User: The target is a WYL domain-containing protein from Siminovitchia, possibly just one domain of it: MKQVFERAAMSKGNVEIIYMSSNRQFTKRIIKVLSISNTVIQAYCYQKHSFRTFKIENVLSASPVPSIKSGSLR

The starting binder is a nanobody, numbered sequentially rather than by an antibody scheme: QVKLQESGGGLVQPGGSLRLSCASSVPILRGSAVGWYRQAPGKQRELVAGITSSGSTYYADSVKGRFTISRDDAKNTVFLQMNSLTTEDTAVYYCNAEFLLGGGIYDYWGQGTQVTVSS

This is the structural model for those sequences.
Amino acid sequence: MKQVFERAAMSKGNVEIIYMSSNRQFTKRIIKVLSISNTVIQAYCYQKHSFRTFKIENVLSASPVPSIKSGSLR
Amino acid sequence: QVKLQESGGGLVQPGGSLRLSCASSVPILRGSAVGWYRQAPGKQRELVAGITSSGSTYYADSVKGRFTISRDDAKNTVFLQMNSLTTEDTAVYYCNAEFLLGGGIYDYWGQGTQVTVSS
Repeated sequence: MKQVFERAAMSKGNVEIIYMSSNRQFTKRIIKVLSISNTVIQAYCYQKHSFRTFKIENVLSASPVPSIKSGSLR
Repeated sequence: QVKLQESGGGLVQPGGSLRLSCASSVPILRGSAVGWYRQAPGKQRELVAGITSSGSTYYADSVKGRFTISRDDAKNTVFLQMNSLTTEDTAVYYCNAEFLLGGGIYDYWGQGTQVTVSS
């Protein structure tokens, strides 16, 4: 799972995640990964239109996705 | 208690520049993710730019190439340099910092600074 985020951070790519939020609800997010540490991912969240920090331990699944914007399909 | 304070707003002519600052009274911006947001009257608040703890940046398409976000961790301050301003940039600008503390993610907002672009 962490390798998906590491590759996405290097390529400035998008990842679809299933994420458990602090209120224990599961949400599907598409995020543009900007950085990853041992504990968190810092990213733009397309659903919330905001810059967010995600705990890696709360990520239930992760899949790379094509860019959402048409100009980044190269 | 943690507080974020924006400054540097004001009135500027189209094509002009402003530099916004976001400072904290305690040294929590080191290691945080910081975003600048703006809200025009009657509109939803929108992310303008973000900077990670490692210095990676994100820009909304509407400001890319005109705005630059940066951080000075020694001064516990994040900046937004805004160039080539247009009337569409008129809004209240807010900073937000997110950080991991004790296993939880916490976020703090400033009170906002007004930017008005008018001839």

Where does it sit?

Advisor: Its three CDR loops and some framework residues lie against the target's strands, around Leu34, Gln42, Tyr44 and the stretch from Ser50 to Lys55. All structures and outcomes here are computed predictions, not measurements. Each mutant is compared with the incumbent, the best design so far.

User: What happens with Ala33→Leu and Thr52→Val together?

Advisor: The mutant comes out far behind in the prediction. Ala33 in CDR1 and Thr52 in CDR2 both rest against target Gln42 and Phe51, and Thr52 also meets target Leu34 and Ser35. The mutant has no reliable placement. Leucine may crowd this shared patch, but the two edits cannot be separated.

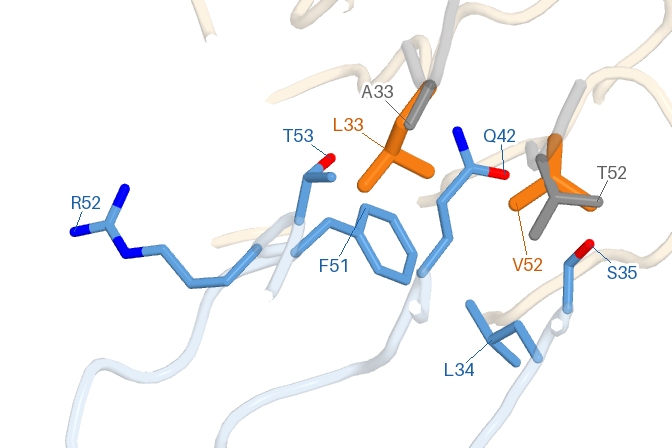
Ala33→Leu and Thr52→Val near target Leu34, Gln42 and Phe51, with old side chains gray, new ones orange and target residues blue. Dashes in these pictures mark polar contacts in a single prediction; only those that persist from model to model count as bonds in the text.

User: And Gly31→Tyr?

Advisor: It also falls far behind. Gly31 in CDR1 only grazes target Gln42, and with tyrosine the model cannot settle on a pose. A large ring might disturb the loop, though that faint contact explains little.

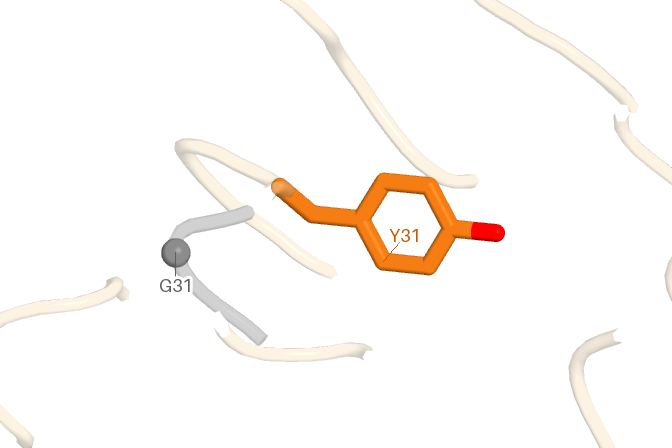
Gly31→Tyr laid onto the incumbent's pose, with no target residue close enough to draw.

User: How does Thr52→Tyr fare?

Advisor: The prediction puts it far behind, with no trustworthy pose. Threonine already touches target Leu34, Ser35, Gln42 and Phe51, so there is probably no room for an aromatic ring.

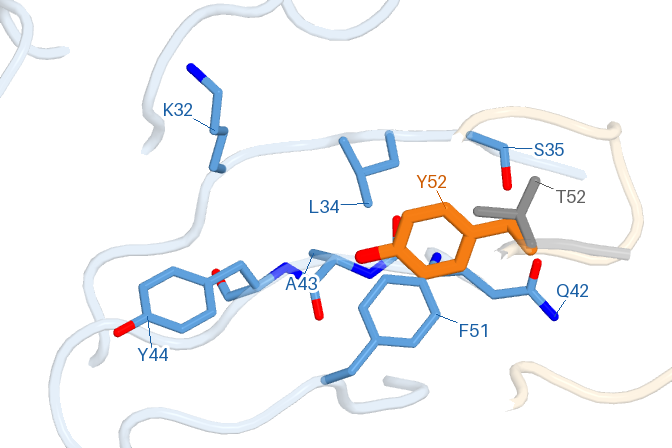
Thr52→Tyr laid onto the incumbent's pose, near target Leu34, Ser35, Gln42 and Phe51.

User: What about Glu98→Asn in CDR3?

Advisor: This mutant comes out ahead and becomes the incumbent. Glu98 forms a salt bridge with target Arg52 and hydrogen bonds with target Thr53. Asparagine gives up the bridge but still lies against Arg52, bonds to Thr53 and adds a bond to the target's Phe51 backbone. Its amide can both donate and accept hydrogen bonds, which may suit an exposed strand better than a charge does.

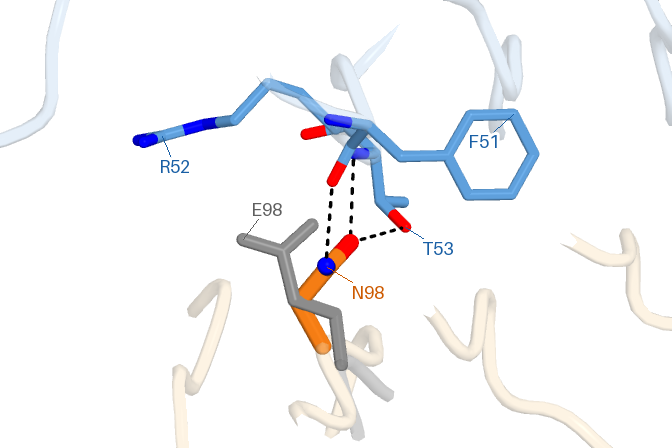
Glu98→Asn beside target Phe51, Arg52 and Thr53.

User: And Gly103→Arg, in the same loop?

Advisor: It comes out level, so glycine stays. Either residue bonds to target Lys55 through its own backbone, and the arginine side chain finds no partner.

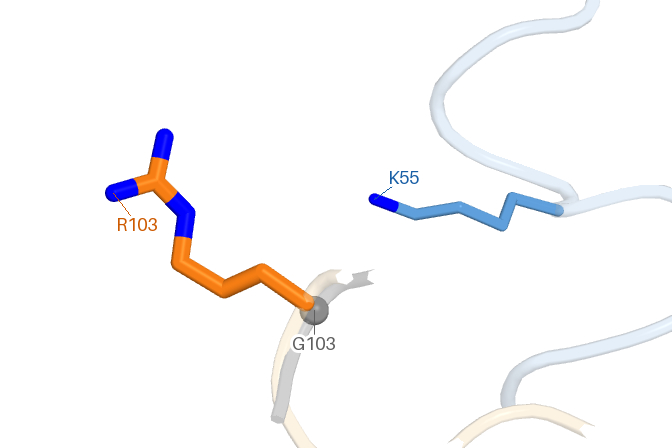
Gly103→Arg beside target Lys55.

User: What do Ser32→His and Ala33→Leu do?

Advisor: The pair lands far behind, without a dependable pose. In CDR1, Ser32 brushes target Gln42, while Ala33 sits against target Gln42 and Phe51. Both mutants carrying Leu33 fare badly, which suggests crowding, but it never appears alone.

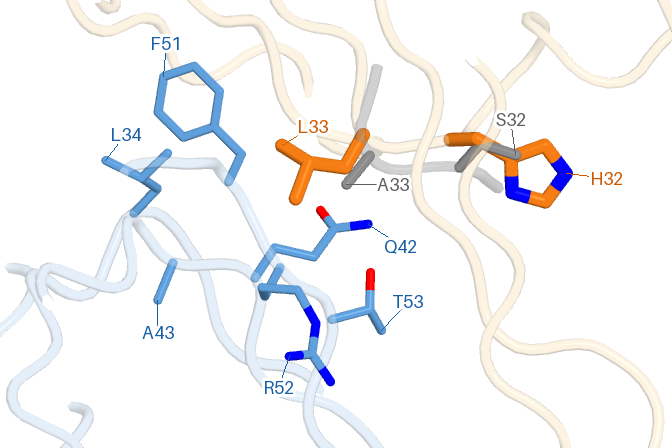
Ser32→His and Ala33→Leu near target Gln42, Phe51 and Arg52.

User: How about Thr52→Ala?

Advisor: Alanine comes out ahead in the prediction and is carried forward. Of threonine's contacts with target Leu34, Ser35, Gln42 and Phe51, it keeps only Gln42, so extra contact here is not the explanation. Given the results with tyrosine and valine, a small side chain may simply let CDR2 settle more comfortably.

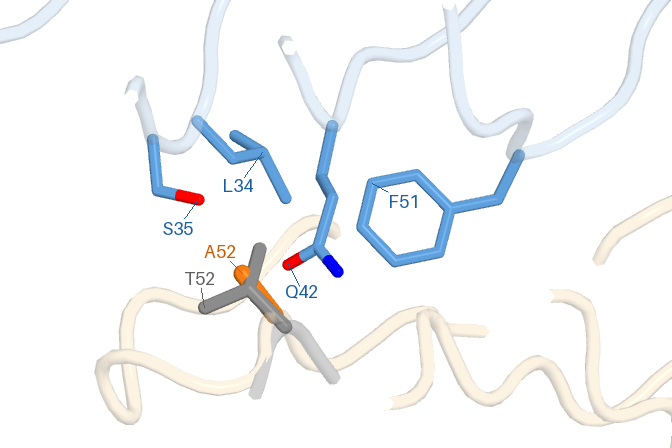
Thr52→Ala among target Leu34, Ser35, Gln42 and Phe51.

User: What comes of Tyr58→Ile with Phe99→Val?

Advisor: The mutant moves ahead, and both edits join the incumbent. Tyr58 in CDR2 lies on target Lys32 and Tyr44; isoleucine keeps these and also reaches target Leu34 and Leu73. Phe99 in CDR3 skims target Thr53, while valine makes no lasting contact.

Elsewhere, binder Ala52 meets target Leu34, and binder Tyr59 and Asp61 form backbone-to-backbone hydrogen bonds with target Arg74 and Ser72, respectively. Binder Leu47 loses target Ser50, and binder Ser56 and Asn98 lose their bonds to the target backbone at Leu34 and Phe51. A compact aliphatic side chain may make room for the target's tail, but neither edit is isolated.

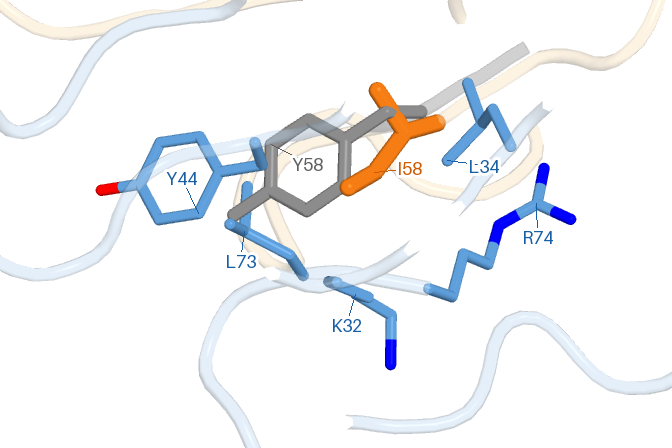
Tyr58→Ile among target Lys32, Leu34, Tyr44, Leu73 and Arg74.

User: What does Gly103→Arg do in this incumbent?

Advisor: It again draws level and is not kept. The backbone bond to target Lys55 persists, apparently indifferent to this change of side chain.

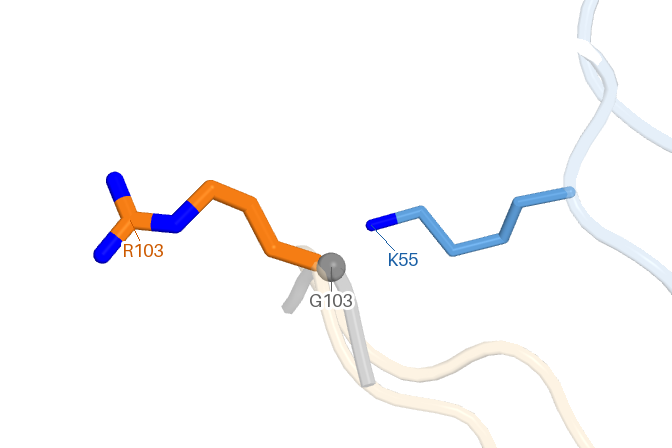
Gly103→Arg next to target Lys55.

User: And Ser32→Ala?

Advisor: The prediction is essentially unchanged, so serine remains. Both residues just brush target Gln42, suggesting that the hydroxyl contributes little.

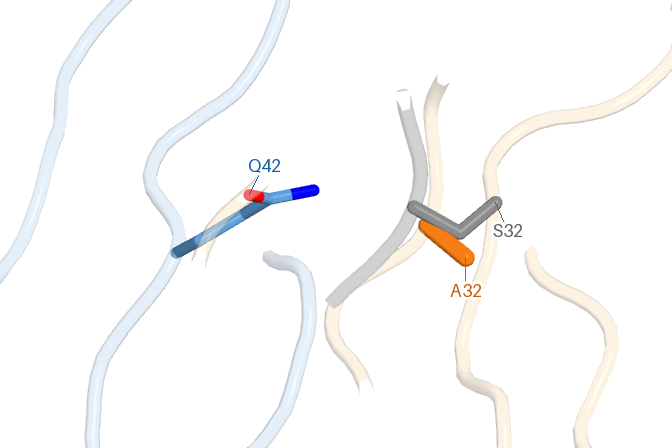
Ser32→Ala near target Gln42.

User: How does Ile105→Val compare?

Advisor: It comes out about even, and isoleucine stays. Both of these branched side chains rest on target Thr53 and Lys55 from CDR3, so the extra carbon seems dispensable.

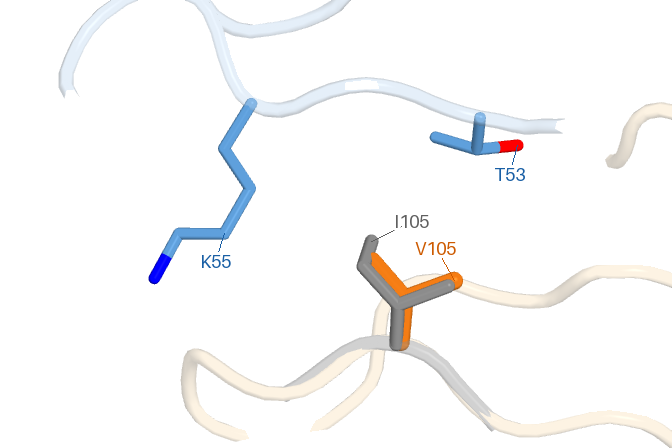
Ile105→Val against target Thr53 and Lys55.

User: What about Ile58→Tyr with Asn98→Gly?

Advisor: That mutant drops far behind. Of isoleucine's target partners, Lys32, Leu34, Tyr44 and Leu73, tyrosine retains only Tyr44. Glycine loses asparagine's hydrogen bonds to target Thr53 and its contact with target Arg52. Binder Leu47 regains target Ser50, but the binder's backbone bonds to target Lys12, Ser72 and Arg74 disappear. Both ends of the interface weaken in the model, and either edit could contribute.

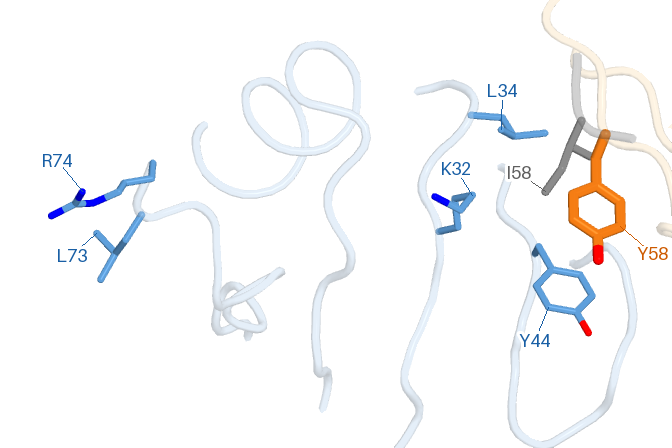
Ile58→Tyr near target Lys32, Leu34, Tyr44, Leu73 and Arg74.

User: And Leu29→Phe with Gly31→Thr, both in CDR1?

Advisor: Together they come out ahead and form the new incumbent. Binder position 29 has no persistent target contact before or after. Gly31 by now bonds to target Gln42 through its backbone, and threonine does likewise. The only gain is binder Ala33 touching target Arg52. The loop may be better shaped, but the contacts do not show why, or which edit matters.

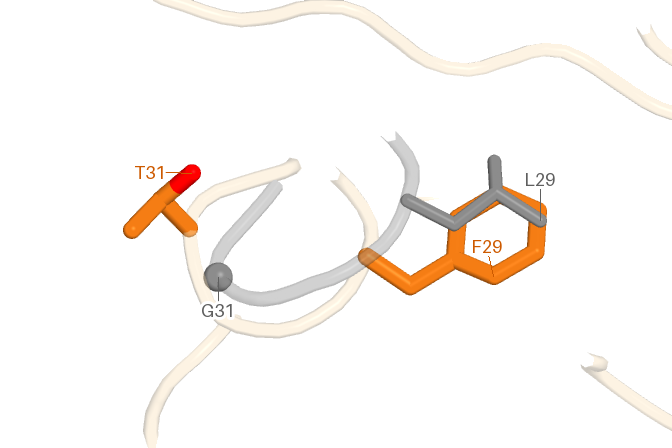
Leu29→Phe and Gly31→Thr, with no target residue close enough to draw.

User: What happens with Asn98→Leu?

Advisor: It ends up far behind, with no convincing pose. Asn98 rests on target Arg52 and bonds to both the backbone and side chain of target Thr53. Leucine is similar in size, but its side chain cannot form hydrogen bonds, so polarity probably matters here.

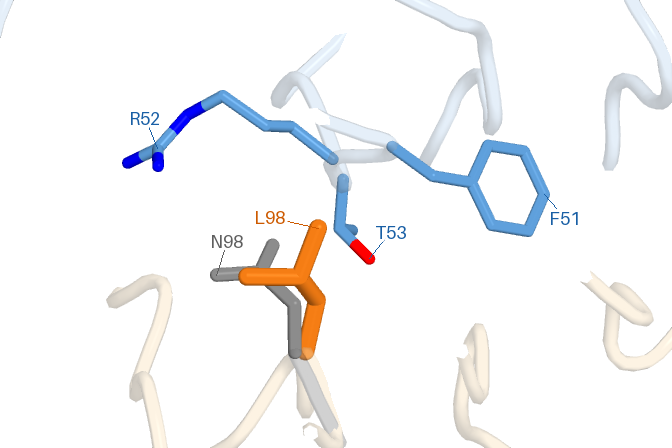
Asn98→Leu laid onto the incumbent's pose, beside target Phe51, Arg52 and Thr53.

User: How do Ser56→Tyr and Asn98→Gly fare?

Advisor: They come out far behind in the prediction, and the placement is uncertain. Ser56 in CDR2 touches target Leu34, where tyrosine might be too bulky. Glycine removes the amide that bonds to target Thr53, in keeping with the other losses at binder position 98, though the blame cannot be divided.

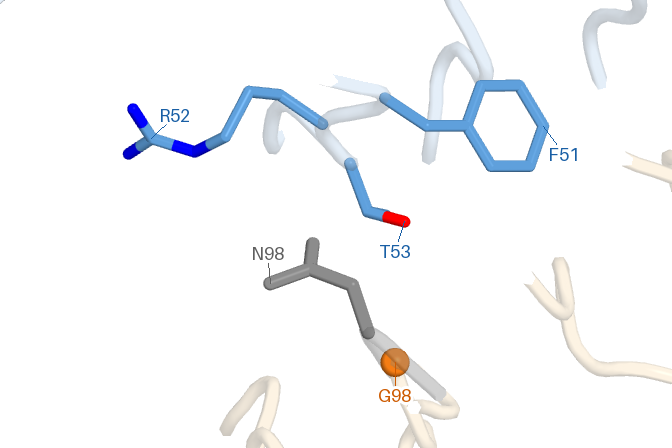
Asn98→Gly beside target Phe51, Arg52 and Thr53.

User: And Gly50→Asn with Ile105→Ala?

Advisor: This mutant trails far behind. In CDR2, Asn50 presses on target Phe51, which glycine only grazes. Ala105 loses target Lys55 and scarcely reaches target Thr53. Binder Leu47, Ala52 and Ile58 pick up target Leu73, Gln42 and Phe51, respectively, but binder Thr31 loses its bond to Gln42, and binder Ala33 loses target Phe51 and Arg52. Asparagine may displace CDR1, alanine may be too short, or both.

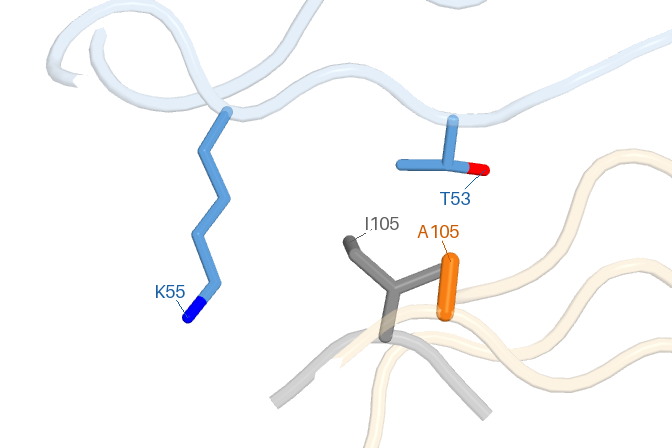
Ile105→Ala near target Thr53 and Lys55.

User: Which design is best overall?

Advisor: The one carrying Leu29→Phe, Gly31→Thr, Thr52→Ala, Tyr58→Ile, Glu98→Asn and Phe99→Val. It comes out far ahead of the start, with a confidently predicted interface, although real binding is unknown.

Its sequence is: QVKLQESGGGLVQPGGSLRLSCASSVPIFRTSAVGWYRQAPGKQRELVAGIASSGSTIYADSVKGRFTISRDDAKNTVFLQMNSLTTEDTAVYYCNANVLLGGGIYDYWGQGTQVTVSS

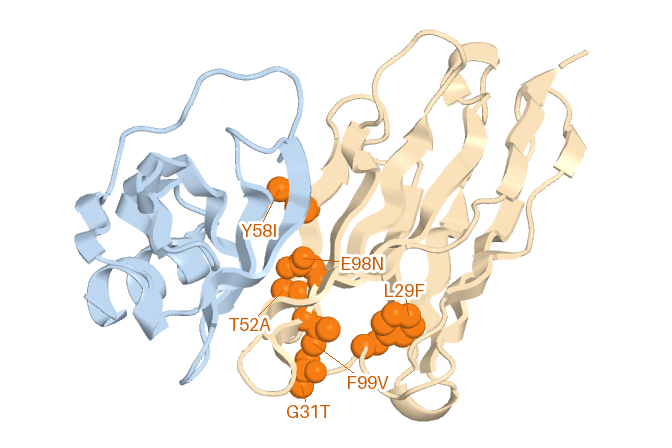
The final complex, target pale blue and binder pale orange, with side chains that differ from the start as orange spheres.

User: So what does this target want from a binder?

Advisor: The predictions favor small residues at binder positions 33 and 52, facing target Gln42, Phe51 and Leu34, with binder Thr31 and Ser53 hydrogen bonding to Gln42. They favor a polar amide at binder position 98 for target Thr53, even at the cost of a salt bridge.

Branched hydrophobic side chains appear to suit binder position 58, against target Lys32, Leu34 and Leu73, and position 105, against target Thr53 and Lys55. Binder Tyr37 and Leu47 hold the area around target Phe51, and binder Leu100 covers target Val40 and Lys55. The backbones of binder residues 57, 59, 61 and 103 supply further hydrogen bonds.

On the binder, the predictions argue against tyrosine at 31 or 52 and leucine at 98. Less certainly, since these edits appear only in pairs, they discourage leucine at 33, tyrosine at 56 or 58, asparagine at 50, glycine at 98 and alanine at 105.